Engineer: This site on a bacterial acyl carrier protein mixes acidic side chains with exposed hydrophobic ones and a few positive charges. How does an antibody Fv cover the greasy parts without burying charges that have no partner?

The target is: MAVTKDEVFKKVQAALVDALGVDEEEVTPEATMVGDLGAESIDFLDIVFKLEKGFGIEIPRKELAPEDILTNAEYVKDGKVTPAGITELKKRMPFVNFTKFEANPNVREFSNLLTVGDLCRYVEGKVGAV

The starting Fv is: VH: QVQLQESGPGLVKPSETLSLTCTVSGFSVSRKSWHWVRQAPGKGLEWLGVIRHSGFTFYNTPFTSRLTISVDTSKNQFSLKLSSVTAADTAVYYCARMGGGDRDHWGQGTLVTVSS VL: EIVLTQSPDFQSVTPKEKVTITCRASQSVIEYLHWYQQKPDQSPKLLIKHLSQLQSGIPSRFSGSGSGTDFTLTINSLEAEDAATYYCQQGNELPLTFGQGTKLEIK

Computed backbone of the complex, before any changes:
């Protein structure tokens, strides 16, 4: 049987509860990984490991962390991501909803970009969830 | 309320093993990641290593051959062993829960002196 | 390993003045830059998480800013209780690293 979107969410939620020590009720599709759930870079290593093992997939770091874009002067000017930078972010992270970020593309607000829902959509794409 | 408390000998002889235990209350050591940090007298903070709830460990480069961090879930504790100590290992040692969904939690720190 | 370099190492300051402490990273730490305060004989205390997120119970005179590799801790209208050593810390990659510290003393 194919993996369902609900099954993806349940497994992602369990991984976040384990890695971050948050309650299940805090893990909503709208919750931001860093801003709302307090994830640090080290927590992402554990989360990625659990997801790779739990779903049998590979999760390259650069697909979730576009560090090269956010540090490139061509894409970041005066602490804001340029239109060209937004285009590159969308190419790298098609699973992310950039609507709010585009309205105020402050690099400091990038931590509030990636949501649980975005992570679920990423995994759904990797496993072909229905 | 989460609390961390270091315990162990305050004096260790050179070439022996420094052994410390951090007792955690108000939260399960089986979750999150648990850190050791030290501070030599009059110096800055030095991160030593981490143990994740999965059992995975990572040690700072200078300590990879000498440092062991472990967890005892039955006692809700995690511990540090640093082998082959010298006077350069004299420091206040802190256990900490850093990062994650909660606030930082640090122990009070315990001074360990390495001396003959 | 990411090296964090703070400036200044030491500063003698007058109450009610604005104080600025800088932290420069040897490579980008994105948003994973934090600030700690440490008073004598005490454990470090987290002031600011993820560049600018002020922690609960920390006075609003503290603020953080910066991006990429250059970061600033600001204390607007310094108070006597702010005399301490301040550390930046990066959580972007292992090993976690601290800056060398900035000691503030009251004139």
């Amino acid at each position: 049987m194919a993996v369902t979107k609900d099954e993806v969410f349940k497994k992602v939620q369990a991984a976040l509860v384990d890695a971050l020590g948050v309650d299940e009720e805090e893990v909503t599709p709208e919750a931001t990984m860093v801003g709302d759930l307090g994830a640090e870079s080290i927590d992402f290593l554990d989360i990625v490991f659990k997801l790779e093992k739990g779903f049998g997939i590979e999760i390259p770091r650069k697909e979730l962390a576009p560090e090269d874009i956010l540090t490139n002067a061509e894409y970041v000017k005066d602490g804001k991501v340029t239109p060209a930078g937004i285009t590159e972010l969308k190419k790298r992270m098609p699973f992310v909803n950039f609507t709010k970020f585009e309205a105020n593309p402050n690099v400091r607000e990038f931590s509030n970009l990636l949501t649980v829902g975005d992570l679920c959509r990423y995994v759904e794409g990797k496993v072909g969830a229905v | 309320q989460v609390q961390l408390q270091e315990s162990g000998p305050g004096l260790v002889k050179p070439s022996e093993t420094l052994s410390l235990t951090c007792t955690v209350s108000g939260f399960s050591v089986s979750r999150k990641s648990w850190h050791w940090v030290r501070q030599a007298p009059g110096k800055g903070l030095e991160w030593l290593g981490v143990i994740r709830h999965s059992g995975f460990t990572f040690y700072n480069t200078p300590f990879t051959s000498r440092l062991t961090i472990s967890v005892d879930t039955s006692k809700n504790q995690f511990s540090l062993k640093l082998s082959s100590v010298t006077a350069a290992d004299t420091a206040v040692y802190y256990c900490a829960r850093m990062g994650g969904g909660d606030r930082d939690h640090w122990g009070q720190g315990t001074l360990v002196t390495v001396s003959s | 390993e990411i090296v964090l370099t703070q400036s200044p190492d030491f500063q003698s300051v007058t109450p009610k003045e604005k104080v600025t402490i800088t932290c420069r990273a040897s490579q980008s730490v994105i948003e994973y830059l934090h600030w700690y305060q440490q008073k004598p004989d005490q454990s470090p205390k987290l002031l600011i998480k993820h560049l600018s997120q002020l922690q609960s119970g920390i006075p609003s005179r503290f603020s953080g800013s910066g991006s990429g590799t250059d970061f600033t801790l600001t204390i607007n209208s310094l108070e006597a209780e702010d005399a301490a050593t301040y550390y930046c810390q990066q959580g972007n990659e292992l090993p976690l690293t601290f800056g060398q510290g900035t000691k503030l003393e009251i004139k």

Analyst: Every structure and binding verdict here comes from computation, not measurement. Numbering runs sequentially along each chain, and each round is compared with the reference, the best design so far.

Engineer: Is the effect of light-chain E93->N on predicted affinity positive, negative or null?

Analyst: Negative, so the start remains the reference. This CDR-L3 swap removes a charge, but neither version is placed reliably on the target, so contacts cannot explain the drop.

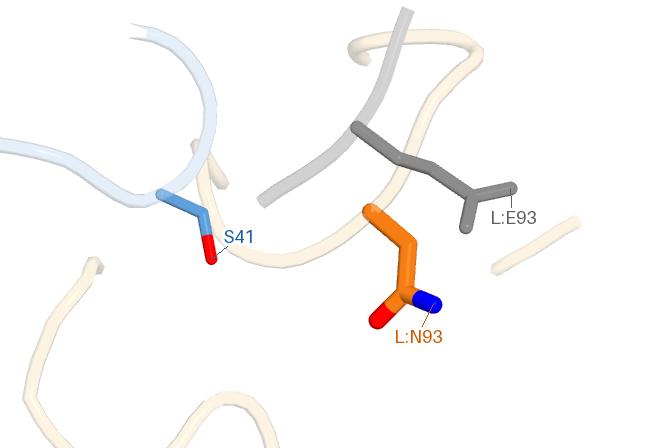
Light-chain E93->N, with the old side chain gray, the new one orange and target S41 blue. Dashes in these pictures mark polar contacts in a single prediction; the text follows the consensus of the predictions, so the two can differ.

Engineer: By your best estimate, does heavy-chain H53->G strengthen, weaken or preserve binding?

Analyst: It roughly preserves it, by this estimate, and H53 stays. With the binding geometry still uncertain, losing this CDR-H2 ring says little about its role.

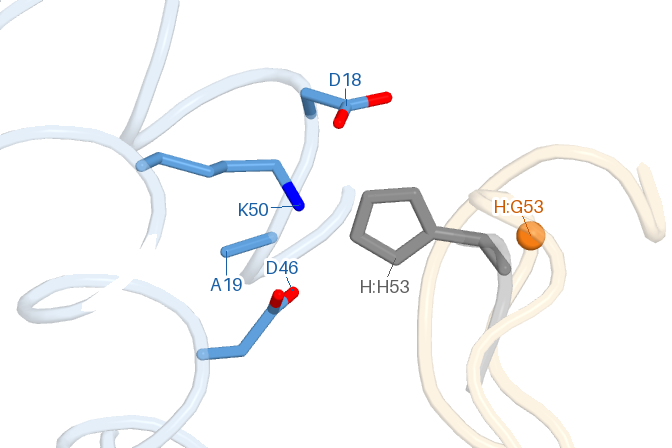
Heavy-chain H53->G with target D18, A19, D46 and K50.

Engineer: Does the light-chain E31->Y variant bind more tightly than the reference?

Analyst: Yes, far more tightly in the prediction, and it becomes the reference. The Fv now has a credible placement, with this CDR-L1 tyrosine against target V34, F110 and S111. An aromatic ring plausibly suits that largely hydrophobic patch better than a carboxylate, which is costly to strip of water.

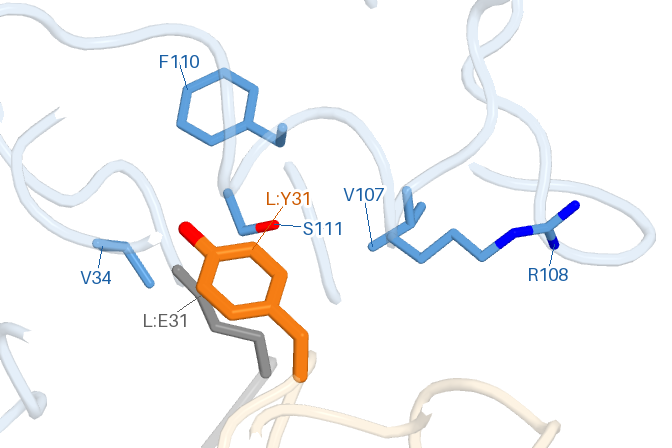
Light-chain E31->Y with target V34, F110 and S111.

Engineer: Light-chain Y31->S: good idea or bad idea for binding?

Analyst: Bad idea; predicted binding drops sharply. Serine only grazes target R108 and S111, and seems too short to cover V34 and F110 as the ring does.

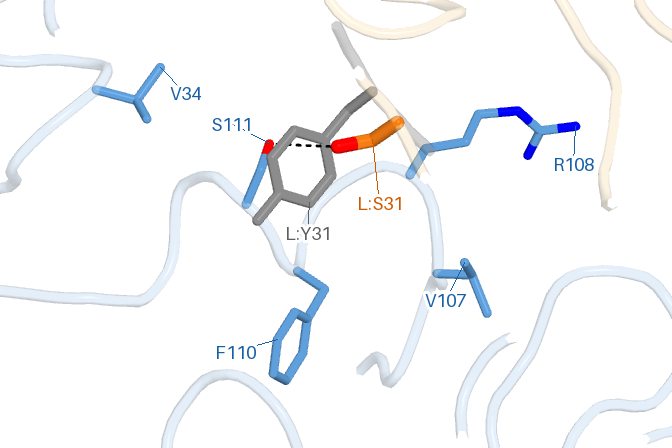
Light-chain Y31->S with target V34, R108, F110 and S111.

Engineer: What's light-chain Y31->T likely to do to binding?

Analyst: It is predicted to diminish it. Threonine just brushes target V107, R108 and F110, and heavy-chain R31 loses its contact with target V17. A small branched side chain apparently cannot replace the ring's broad face, so tyrosine stays.

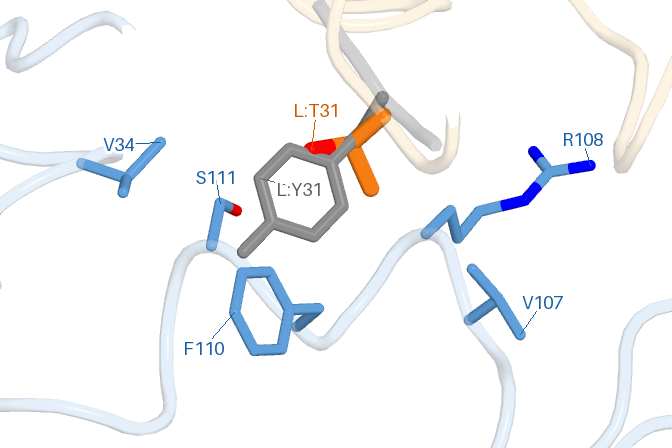
Light-chain Y31->T with target V34, V107, R108 and F110.

Engineer: Compared with the reference, does heavy-chain R52->L improve binding?

Analyst: Yes, computed binding improves greatly, and the swap is carried forward. In CDR-H2, arginine forms a salt bridge with target D46 and a hydrogen bond to the target I42 backbone. Leucine gives up both but still rests against those residues. Meanwhile, the backbones of heavy-chain H53 and S54 gain hydrogen bonds to target D46, and H53 gains one to target K50. The shorter side chain may let the loop settle into a network worth more than the salt bridge.

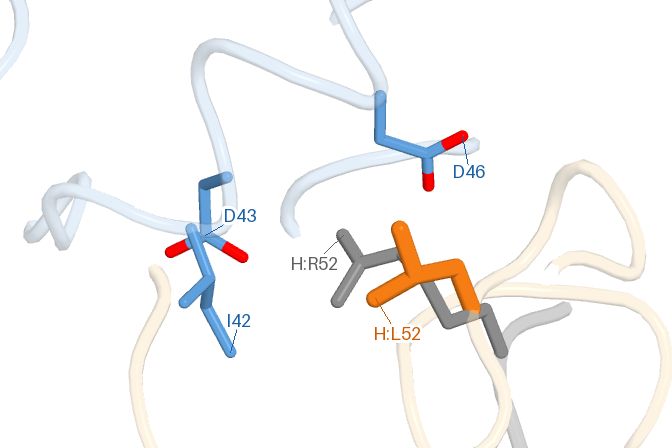
Heavy-chain R52->L with target I42, D43 and D46.

Engineer: Is the effect of light-chain Y31->A on affinity positive, negative or null?

Analyst: Strongly negative, as modelled. Tyrosine now spans target V34, V107, R108, F110 and S111, whereas alanine scarcely reaches S111. Heavy-chain K32 also loses its contacts with target D18, L20 and G21. All the small replacements fall short, suggesting that the ring helps seat the whole Fv.

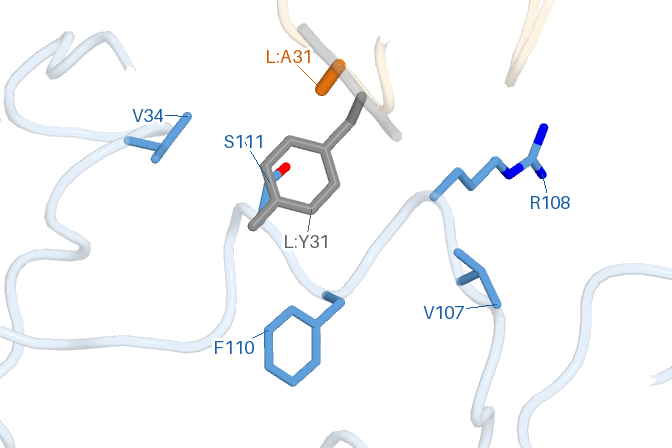
Light-chain Y31->A with target V34, V107, R108, F110 and S111.

Engineer: Would you expect heavy-chain R31->L to strengthen, weaken or preserve binding?

Analyst: Weaken it greatly, by this estimate. This CDR-H1 arginine donates hydrogen bonds to the backbone of target V17 and V22 and lies against D18. Leucine cannot make those bonds and only skims target D18, A19 and K50. Heavy-chain K32 loses its contacts again, and new packing elsewhere, with target L45, F49 and E67, apparently fails to compensate.

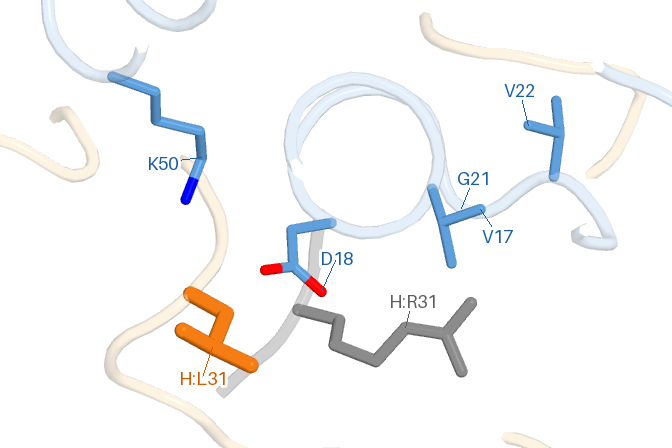
Heavy-chain R31->L with target V17, D18, V22 and K50.

Engineer: Does the heavy-chain S54->N variant bind more tightly than the reference?

Analyst: No, less tightly, the prediction says. This CDR-H2 serine hydrogen-bonds to target D46 through both backbone and hydroxyl. Asparagine keeps the contact with target F49 but loses those bonds. Heavy-chain H53 trades its backbone bond to D46 for a side-chain one, and light-chain K49 gains a salt bridge with target E40. Even so, the compact serine seems the better fit around D46.

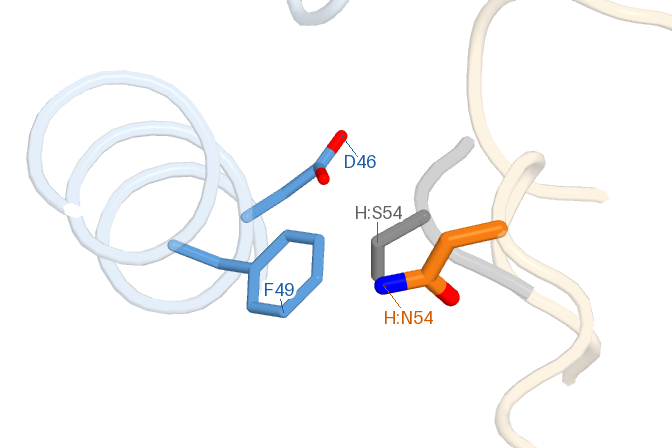
Heavy-chain S54->N with target D46 and F49.

Engineer: What's light-chain L51->I likely to do?

Analyst: Likely nothing to predicted binding, so leucine stays. Isoleucine in CDR-L2 meets target R108 more fully, but the light-chain G66 backbone loses its hydrogen bond to that residue, and heavy-chain H53 loses packing against target D46. These changes may cancel.

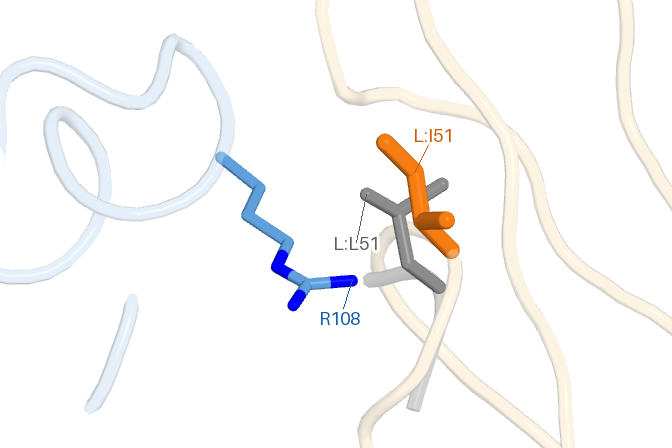
Light-chain L51->I with target R108.

Engineer: Does heavy-chain G101->W improve binding over the reference?

Analyst: No, modelled binding declines steeply. This CDR-H3 glycine makes a backbone-to-backbone hydrogen bond with target L37. Tryptophan instead lies against target S111, the Fv shifts, and heavy-chain K32 loses its hold on target D18, L20 and G21. There is probably no room for such bulk in the original arrangement.

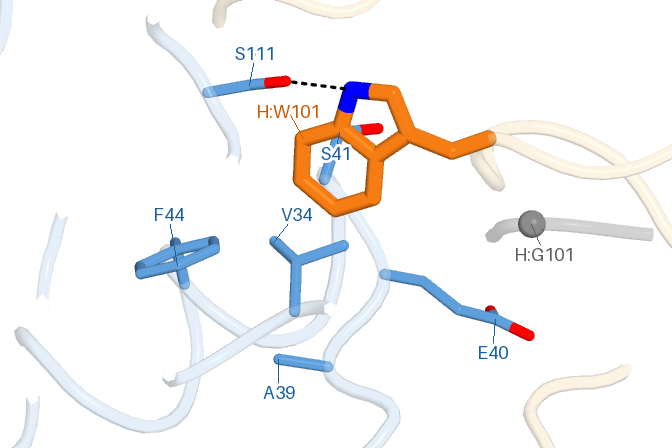
Heavy-chain G101->W, with the old binder laid onto the new pose, among target V34, E40, F44 and S111.

Engineer: Is light-chain I30->R positive, negative or null for affinity?

Analyst: Negative by a wide margin, as computed. Isoleucine in CDR-L1 contacts target E67, L70 and T71. Arginine loses T71 and forms no salt bridge with E67, while neighbouring light-chain Y31 loses target V107 and R108. Light-chain K49 does pair with target E40, but a compact hydrophobic residue beside the tyrosine appears to matter more.

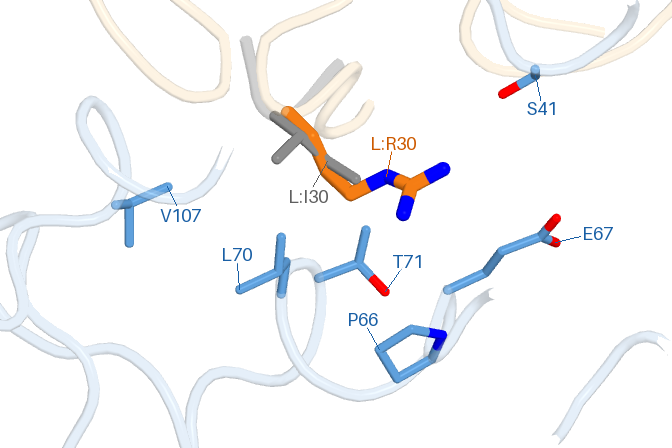
Light-chain I30->R with target E67, L70, T71 and V107.

Engineer: What's your estimate for heavy-chain K32->G: does it strengthen, weaken or preserve binding?

Analyst: It strengthens it, by this estimate, and becomes the reference. Glycine keeps this CDR-H1 position's backbone hydrogen bond with target D18 but gives up lysine's packing against L20 and G21. In CDR-H3, heavy-chain R97 now bonds to the target G21 backbone, and heavy-chain R103 meets target V22 and forms a salt bridge with E26.

Removing the lysine may make room for those arginines. That seems to outweigh losing the backbone bonds from heavy-chain G100 and G101 to target G38 and L37, along with heavy-chain H53's packing against target D46.

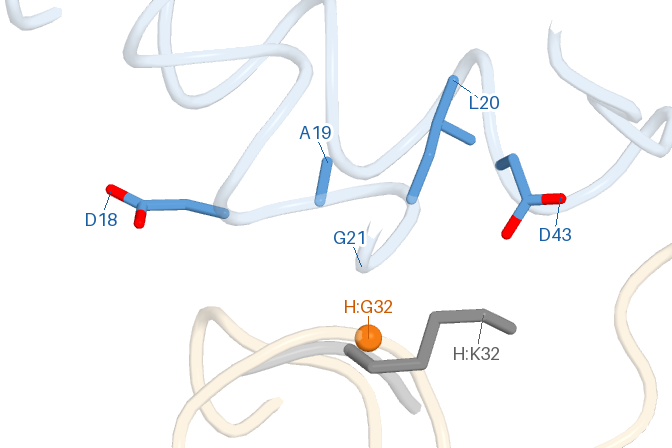
Heavy-chain K32->G with target D18, L20 and G21.

Engineer: Does the heavy-chain H53->K variant bind more tightly than that reference?

Analyst: No, it is predicted to bind less tightly. Lysine keeps the contacts with target D18 and K50 and the backbone bond to D46. However, histidine's hydrogen bond to target K50 gives way to two positive charges close together, which probably repel.

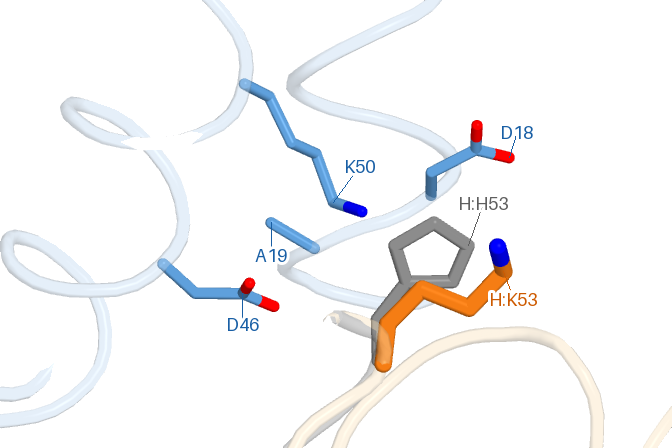
Heavy-chain H53->K with target D18, D46 and K50.

Engineer: Light-chain L51->V: good idea or bad idea?

Analyst: Neither, really. Predicted binding holds steady, and the reference stands. Both side chains lean against target R108, so this position seems tolerant of modest changes in aliphatic shape.

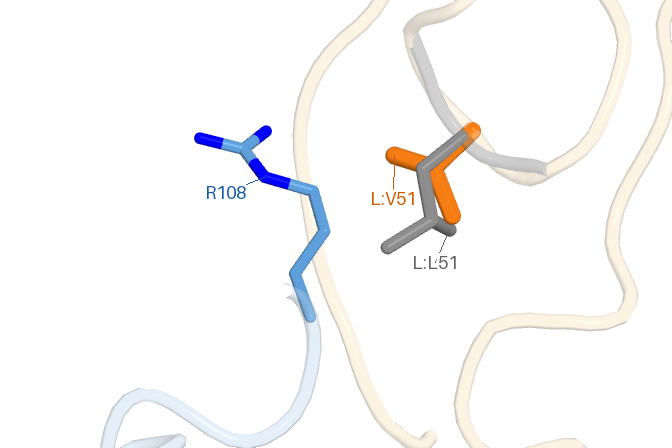
Light-chain L51->V with target R108.

Engineer: Which design ranks best overall?

Analyst: The one with light-chain E31->Y / heavy-chain R52->L / heavy-chain K32->G. It ranks far above the start, and its interface is predicted with confidence.

Its sequence is: VH: QVQLQESGPGLVKPSETLSLTCTVSGFSVSRGSWHWVRQAPGKGLEWLGVILHSGFTFYNTPFTSRLTISVDTSKNQFSLKLSSVTAADTAVYYCARMGGGDRDHWGQGTLVTVSS VL: EIVLTQSPDFQSVTPKEKVTITCRASQSVIYYLHWYQQKPDQSPKLLIKHLSQLQSGIPSRFSGSGSGTDFTLTINSLEAEDAATYYCQQGNELPLTFGQGTKLEIK

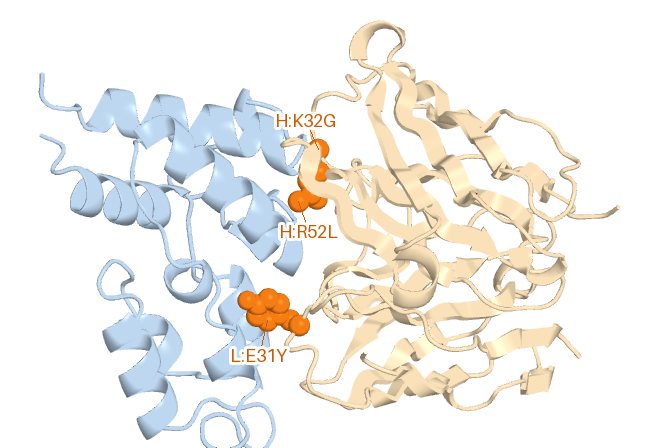
The whole final complex, with the target pale blue, the binder pale orange and the side chains that differ from the start as orange spheres.

Engineer: So what does this target want from a binder?

Analyst: On the light chain, the predictions favor an aromatic ring at position 31 over target V34, V107 and F110, with a compact hydrophobic residue at 30 against target L70 and T71. Light-chain 51 accepts leucine, isoleucine or valine. Light-chain H34, K49 and H50 supply polar partners for target E40, though no swap tests them.

On the heavy chain, they favor leucine at 52, histidine at 53 and serine at 54, which together cover target I42 and hydrogen-bond to D46 and K50. They prefer arginine at heavy-chain 31, beside target V17, and glycine at heavy-chain 32, where its backbone bond survives and the CDR-H3 arginines reach target G21 and E26.

They disfavor small or acidic residues at light-chain 31 and arginine at light-chain 30. On the heavy chain, they disfavor leucine at 31, lysine at 53, asparagine at 54 and tryptophan's bulk at 101. Despite the site's many acids, positive charge appears to help only where it fits and finds a partner.